Notes on a nanobody interface with a Streptomyces DUF6415 protein

The most distinctive feature of this site is a pair of cysteines one turn apart on a target helix, with small alanines beside them. They form a shallow, mostly uncharged strip, and acidic and basic side chains lie around it. The target is a DUF6415 family natural product biosynthesis protein from Streptomyces tendae, possibly one domain of it. The binder is a nanobody, which meets its target through three loops, CDR1 to CDR3, and some framework.

Target sequence: MRETASLLLAPDAETPSPERLEILHLTLTGMVHVAIPEIEVASGKLPKDDIPRACALACVGEARMRLRLPSGETFEKQLALTTKLARSVRALADHCQTLGCAS

Starting nanobody sequence: EVQLVESGGGLVQPGGSLRLSCAASGRTSGIYLMGWFRQAPGKGRELVASIFSRNGSTYYPDSVEGRFTISRDNAKRMVYLQMNSLRAEDTAVYYCAADAYTRSGGRENYWGQGTQVTVSS

Residues are numbered straight along each chain, not by an antibody scheme. The structures and the outcomes alike were computed, not measured: the effect of each swap was inferred from a modelled complex. The cysteines are the target's C55 and C59. In the starting model, the binder's L47 packed on C55 and its Y59 on C59. F52 lay against the target's D94 and H95, L33 against P52, and R107 formed a salt bridge with D50. Each mutant below was compared with the best design so far, called the reference.

The first mutant carried two swaps, Y to I at position 32 in CDR1 and F to L at position 52 in CDR2. Y32 had packed on the target's T98, and F52 on D94 and H95. Y32I with F52L — predicted call: worse. The reference stayed as it was. The model did not place the new side chains reliably, so their contacts cannot be read. Both swaps removed an aromatic ring, which may be the cause, but the pair cannot be separated.

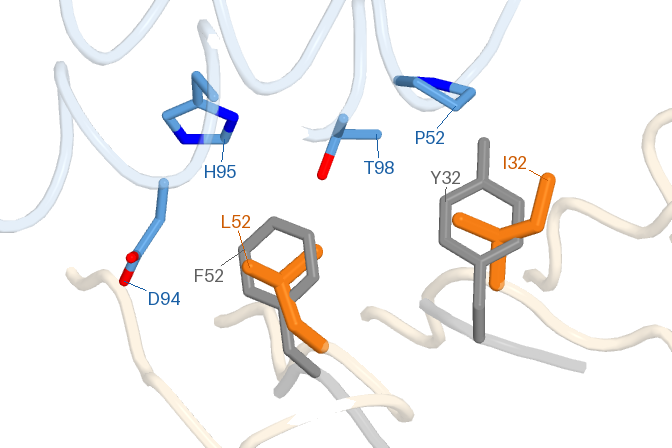
Close-up of Y32I and F52L near the target's P52, D94, H95 and T98 (old side chains gray, new ones orange, target residues blue). The close-ups each come from a single predicted structure, whose polar contacts are dashed; the text counts only contacts that most of the models share.

The next mutant had one swap, Y to W at position 59, in CDR2. Y59 had packed on the target's C59 and A91 and hydrogen-bonded to E62. Regarding the target, the Y59W variant was predicted to be a far better binder than the reference, and it became the new reference. W59 gave up the hydrogen bond but packed on A58, C59, E62 and A91. The likely reason is that the larger aromatic surface covers more of the cysteine and alanine strip. Elsewhere, the side chain of N109 gained a hydrogen bond to the backbone of D49.

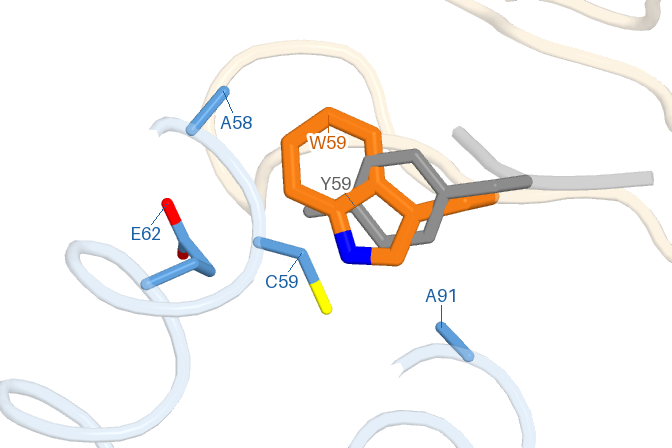
Close-up of Y59W with the target's A58, C59, E62 and A91.

Two CDR1 neighbours changed next: Y to S at position 32 and L to V at position 33. Y32 still packed on T98, while L33 now reached both P52 and C55. Introduced into the reference, the pair was predicted to produce a large loss in binding, so it was not kept. No dependable position emerged for either new side chain. Both are smaller than what they replaced, so lost packing is a fair guess, though the pair does not say whose.

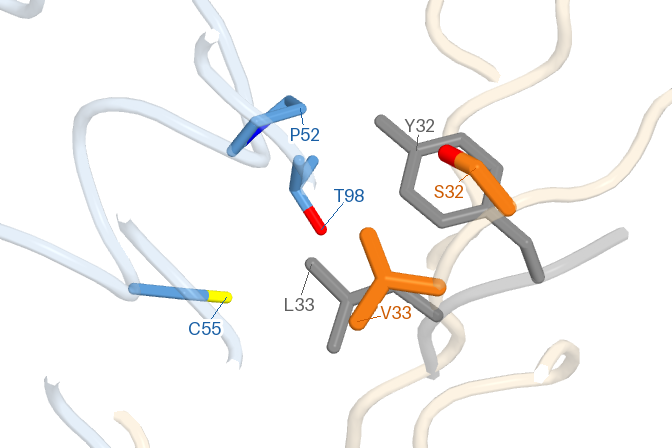
Close-up of Y32S and L33V with the target's P52, C55 and T98.

L to V at position 33 returned, this time with D to N at position 99 in CDR3. L33 packed on P52 and C55. D99 packed on P52 too, but sat close to the target's D50, a like charge. L33V with D99N — predicted call: far worse. The reference was unchanged. The new contacts could not be read with confidence. Removing a charge that faced a like charge might have been expected to help, so the valine is a natural suspect, but this mutant alone cannot settle it.

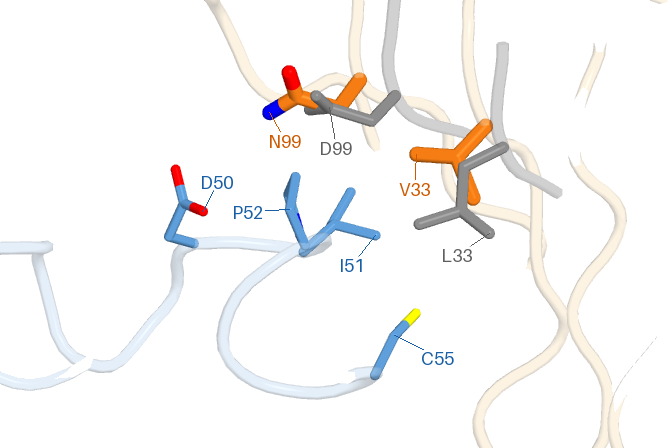
Close-up of L33V and D99N with the target's D50, I51, P52 and C55.

The following mutant combined R to L at position 54 in CDR2 with R to K at position 107 in CDR3. R54 only grazed the target's Q97, whereas R107 held a salt bridge with D50. Regarding the target, this variant was predicted to be a far worse binder than the reference, which was retained. The new side chains had no trustworthy placement. Lysine keeps the positive charge, so lost charge at 107 is not the explanation. Beyond that, the cause is open.

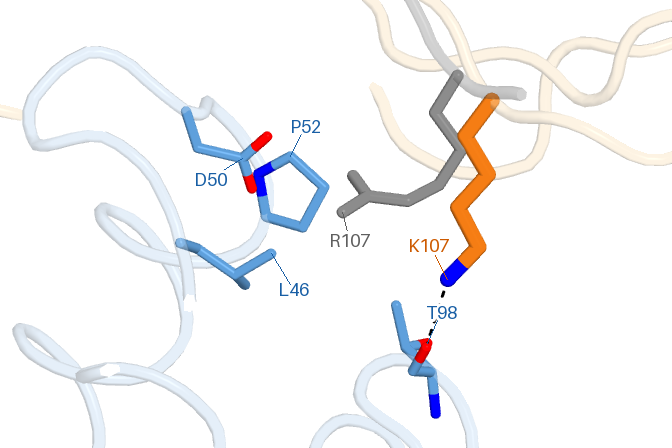
Close-up of R107K with the target's L46, D50, P52 and T98.

Next came L to I at position 33, together with Y to A at position 110 in CDR3. L33 packed on P52 and C55, and Y110 made only slight contact with I51. Introduced into the reference, the pair was predicted to produce a large loss in binding, and it was set aside. The modelled pose was too uncertain to show what replaced the old contacts. Isoleucine matches leucine in size but branches closer to the backbone, which may fit less well here. The lost tyrosine ring could matter as well.

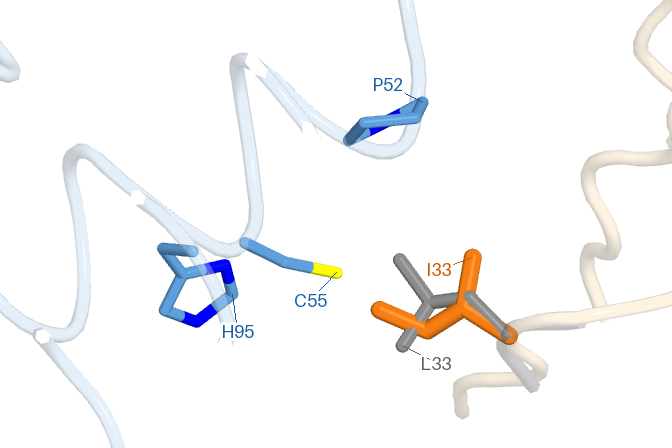
Close-up of L33I with the target's P52, C55 and H95.

The next pair was S to D at position 50 in CDR2 and R to Q at position 107. S50 lightly touched C55, and R107 held its salt bridge with the target's D50. S50D with R107Q — predicted call: far worse. The reference stood. Again the new contacts were unresolved. Charge is the likely theme: the pair put a negative charge near C55 and took away the positive one facing D50. The two effects were not separated.

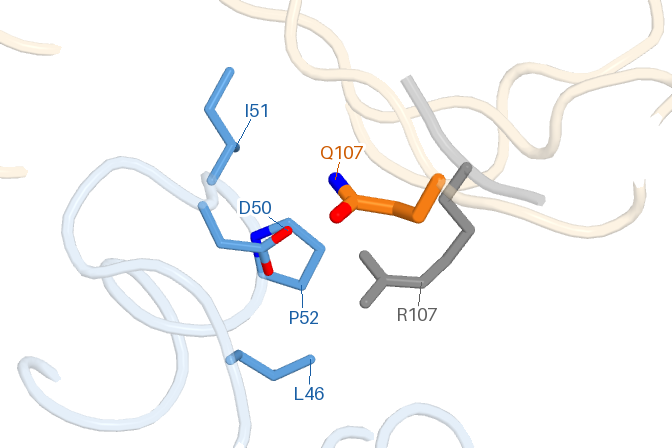
Close-up of R107Q, laid onto the earlier design's pose, with the target's L46, D50, I51 and P52.

A single swap followed, N to Y at position 55 in CDR2. N55 had hydrogen-bonded to the target's D94. Regarding the target, the N55Y variant was predicted to be a worse binder than the reference, so N55 remained. Y55 packed on R2 and Q97 and hydrogen-bonded to Q97, but the bond to D94 was gone, as was N109's bond to the backbone of D49. More contact did not mean a better prediction. Losing the small polar partner for D94 is one plausible reason.

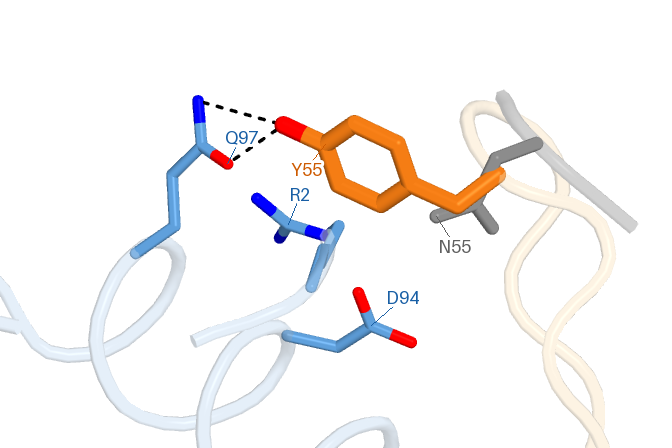
Close-up of N55Y with the target's R2, D94 and Q97.

At the neighbouring position, R to Y at position 54 was tried alone. R54 had done little more than brush Q97. Introduced into the reference, R54Y was predicted to produce a loss in binding, and the arginine stayed. Y54 packed on Q97 and hydrogen-bonded to D94, so its own contacts do not explain the result. N109 again lost its bond to the backbone of D49, which may be part of the cost.

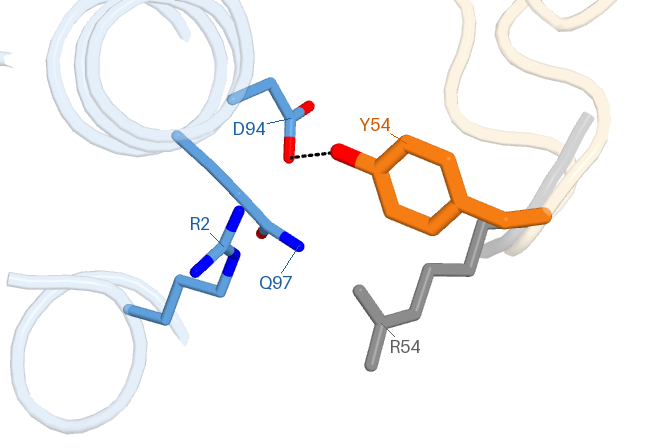
Close-up of R54Y with the target's R2, D94 and Q97.

The next mutant joined Y to L at position 32 and S to R at position 57 in CDR2. Y32 packed on T98, and S57 hydrogen-bonded to D94. Y32L with S57R — predicted call: far worse. The reference was kept. The new contacts were not reliably modelled. Arginine is much bulkier than serine, and the target has arginines of its own nearby, so crowding or repulsion is possible, but the leucine was not ruled out.

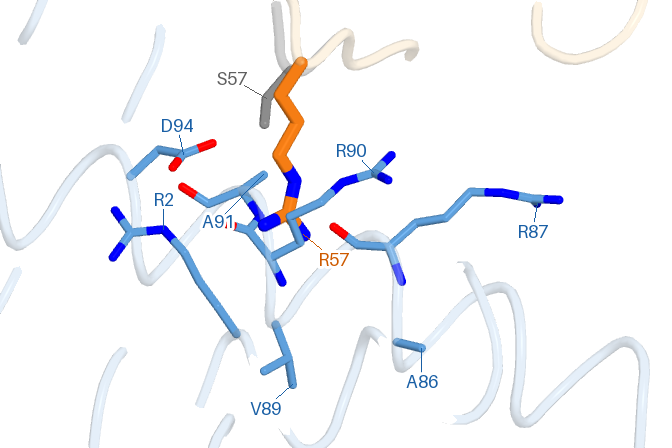
Close-up of S57R, laid onto the earlier design's pose, with the target's R2, A86, R87, V89, R90, A91 and D94.

L to V at position 33 was then made by itself. L33 packed on P52 and C55. Regarding the target, the L33V variant was predicted to be a far worse binder than the reference, which did not change. The valine had no dependable placement. It is shorter than leucine by one carbon, so it probably fills the space by P52 and C55 less well. This also informs the two earlier pairs: in this same reference, L33V alone was enough for a large predicted loss, so neither Y32S nor D99N need be blamed.

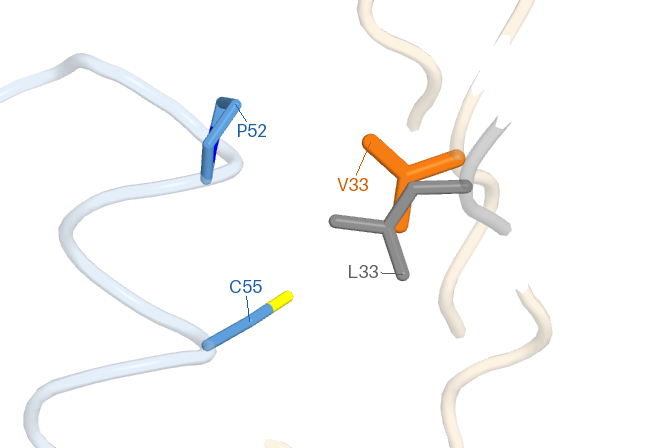
Close-up of L33V with the target's P52 and C55.

F to I at position 52 was also tested alone. F52 had packed on D94 and H95. Introduced into the reference, F52I was predicted to produce a large loss in binding, so the phenylalanine stayed. I52 still packed on D94 but no longer on H95, while L33 picked up contact with I51. The lost aromatic surface beside H95 is the likely reason.

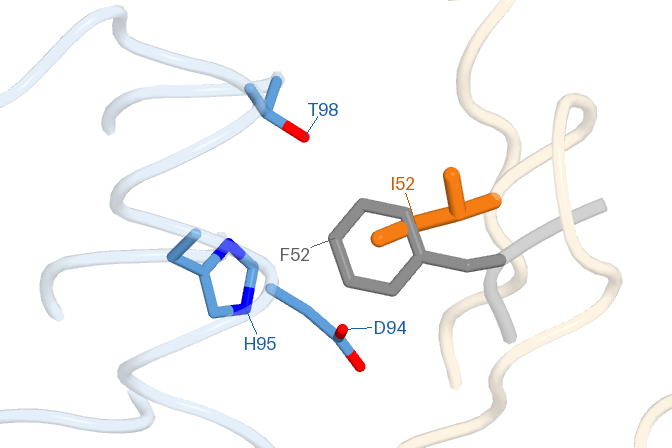
Close-up of F52I with the target's D94, H95 and T98.

Y to S at position 32 came back, now with T to A at position 58 in CDR2. Y32 packed on T98, and T58 scarcely met the target's R90. Y32S with T58A — predicted call: better. This mutant became the new reference. S32 had no steady contact, and A58 touched R90 as lightly as before. R54 gained a hydrogen bond to Q97 while nearing the like-charged R2. The side chain of N109 now bonded to the backbone of I51 instead of D49, and R107 lost its salt bridge. These mixed changes do not clearly explain the gain or assign it to either swap.

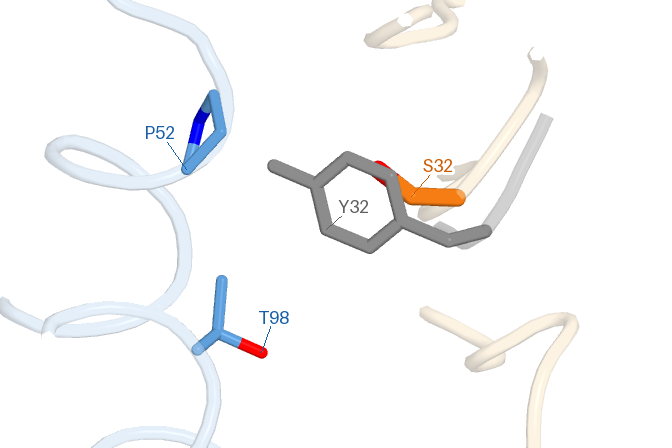
Close-up of Y32S with the target's P52 and T98.

The next pair was S to L at position 50 and A to I at position 98 in CDR3. S50 only skimmed C55, and A98 only skimmed I51. Regarding the target, this variant was predicted to be a better binder than the reference, and it took over that role. L50 packed properly on C55, while I98 still made only marginal contact with I51. L33 no longer packed on C55, and E65 lost a salt bridge with R87. An oily side chain against C55 is a sensible explanation, though A98I may have contributed.

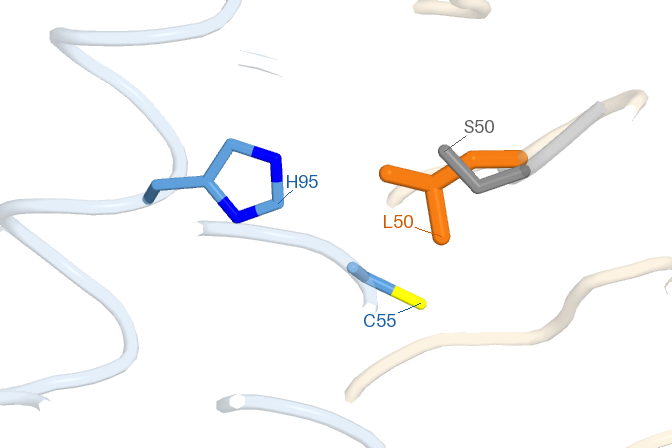
Close-up of S50L with the target's C55 and H95.

L to V at position 33 was repeated in this new setting, where L33 packed on P52 alone. Introduced into the reference, L33V was predicted to produce a loss in binding, and leucine was kept. V33 still packed on P52, so the listed contacts do not account for the drop. The smaller side chain may simply cover less surface.

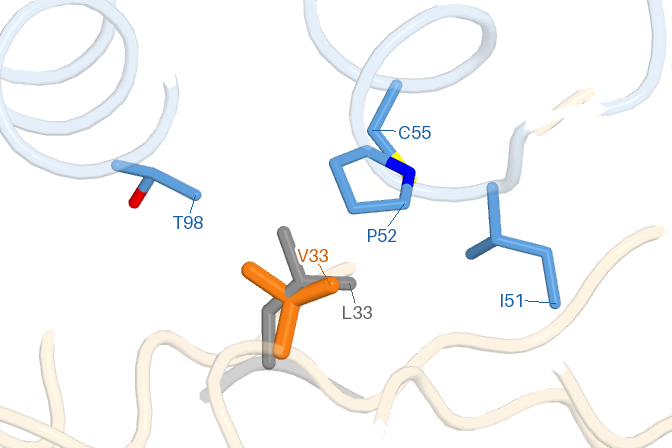
Close-up of L33V with the target's I51, P52, C55 and T98.

Position 59 was then revisited with W to M. W59 packed on A58, C59, E62 and A91. W59M — predicted call: far worse. The tryptophan stayed. M59 packed on C59, A91 and H95, but lost A58 and E62. Methionine is oily and flexible but lacks the broad, flat ring system, which probably matters here.

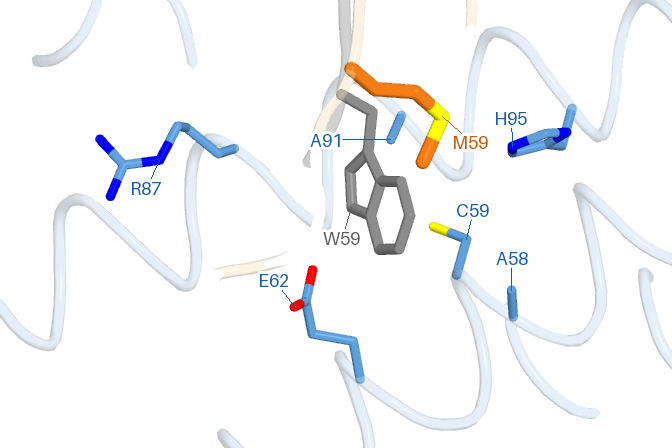
Close-up of W59M with the target's A58, C59, E62, R87, A91 and H95.

The best design was therefore the one carrying Y32S, S50L, T58A, Y59W and A98I, predicted to be far better than the start.

Final nanobody sequence: EVQLVESGGGLVQPGGSLRLSCAASGRTSGISLMGWFRQAPGKGRELVALIFSRNGSAWYPDSVEGRFTISRDNAKRMVYLQMNSLRAEDTAVYYCAIDAYTRSGGRENYWGQGTQVTVSS

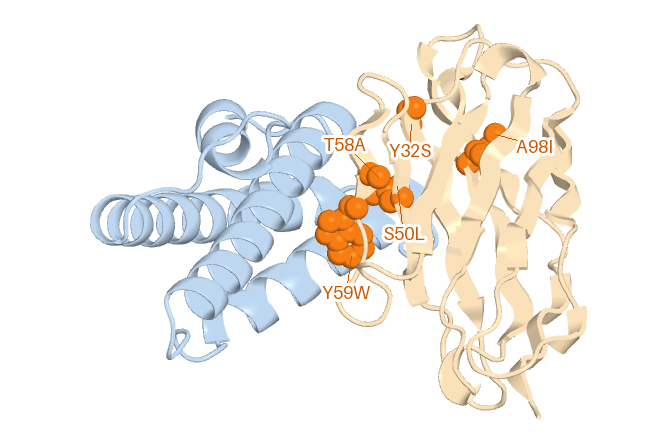
The whole final complex, with the target pale blue, the binder pale orange and the side chains that differ from the start as orange spheres.

What does this target want from a binder? The predictions favor a broad aromatic at position 59, over C59 and the alanines A58 and A91; tryptophan was favored over both tyrosine and methionine. They favor phenylalanine at 52, beside D94 and H95, and leucine at 33, against P52, where even valine was costly. At 50, leucine on C55 looks promising and aspartate looks risky, but both were tested only in pairs. N55, which bonds to D94, and R54, which bonds to Q97, are best left alone, since tyrosine was unfavorable at either.

Other advice is weaker. Position 32 seems to tolerate serine, at least alongside T58A. Changes at R107 appeared only in poor pairs, yet its salt bridge with D50 vanished from a better design, so that bridge does not look essential. D62, which forms salt bridges with R66 and K84, and N109, whose side chain bonds to the backbone of I51, were never varied; keeping them is the cautious choice. Above all, avoid trimming the oily and aromatic side chains that cover the strip, and do not assume that a new contact repays the loss of an old one.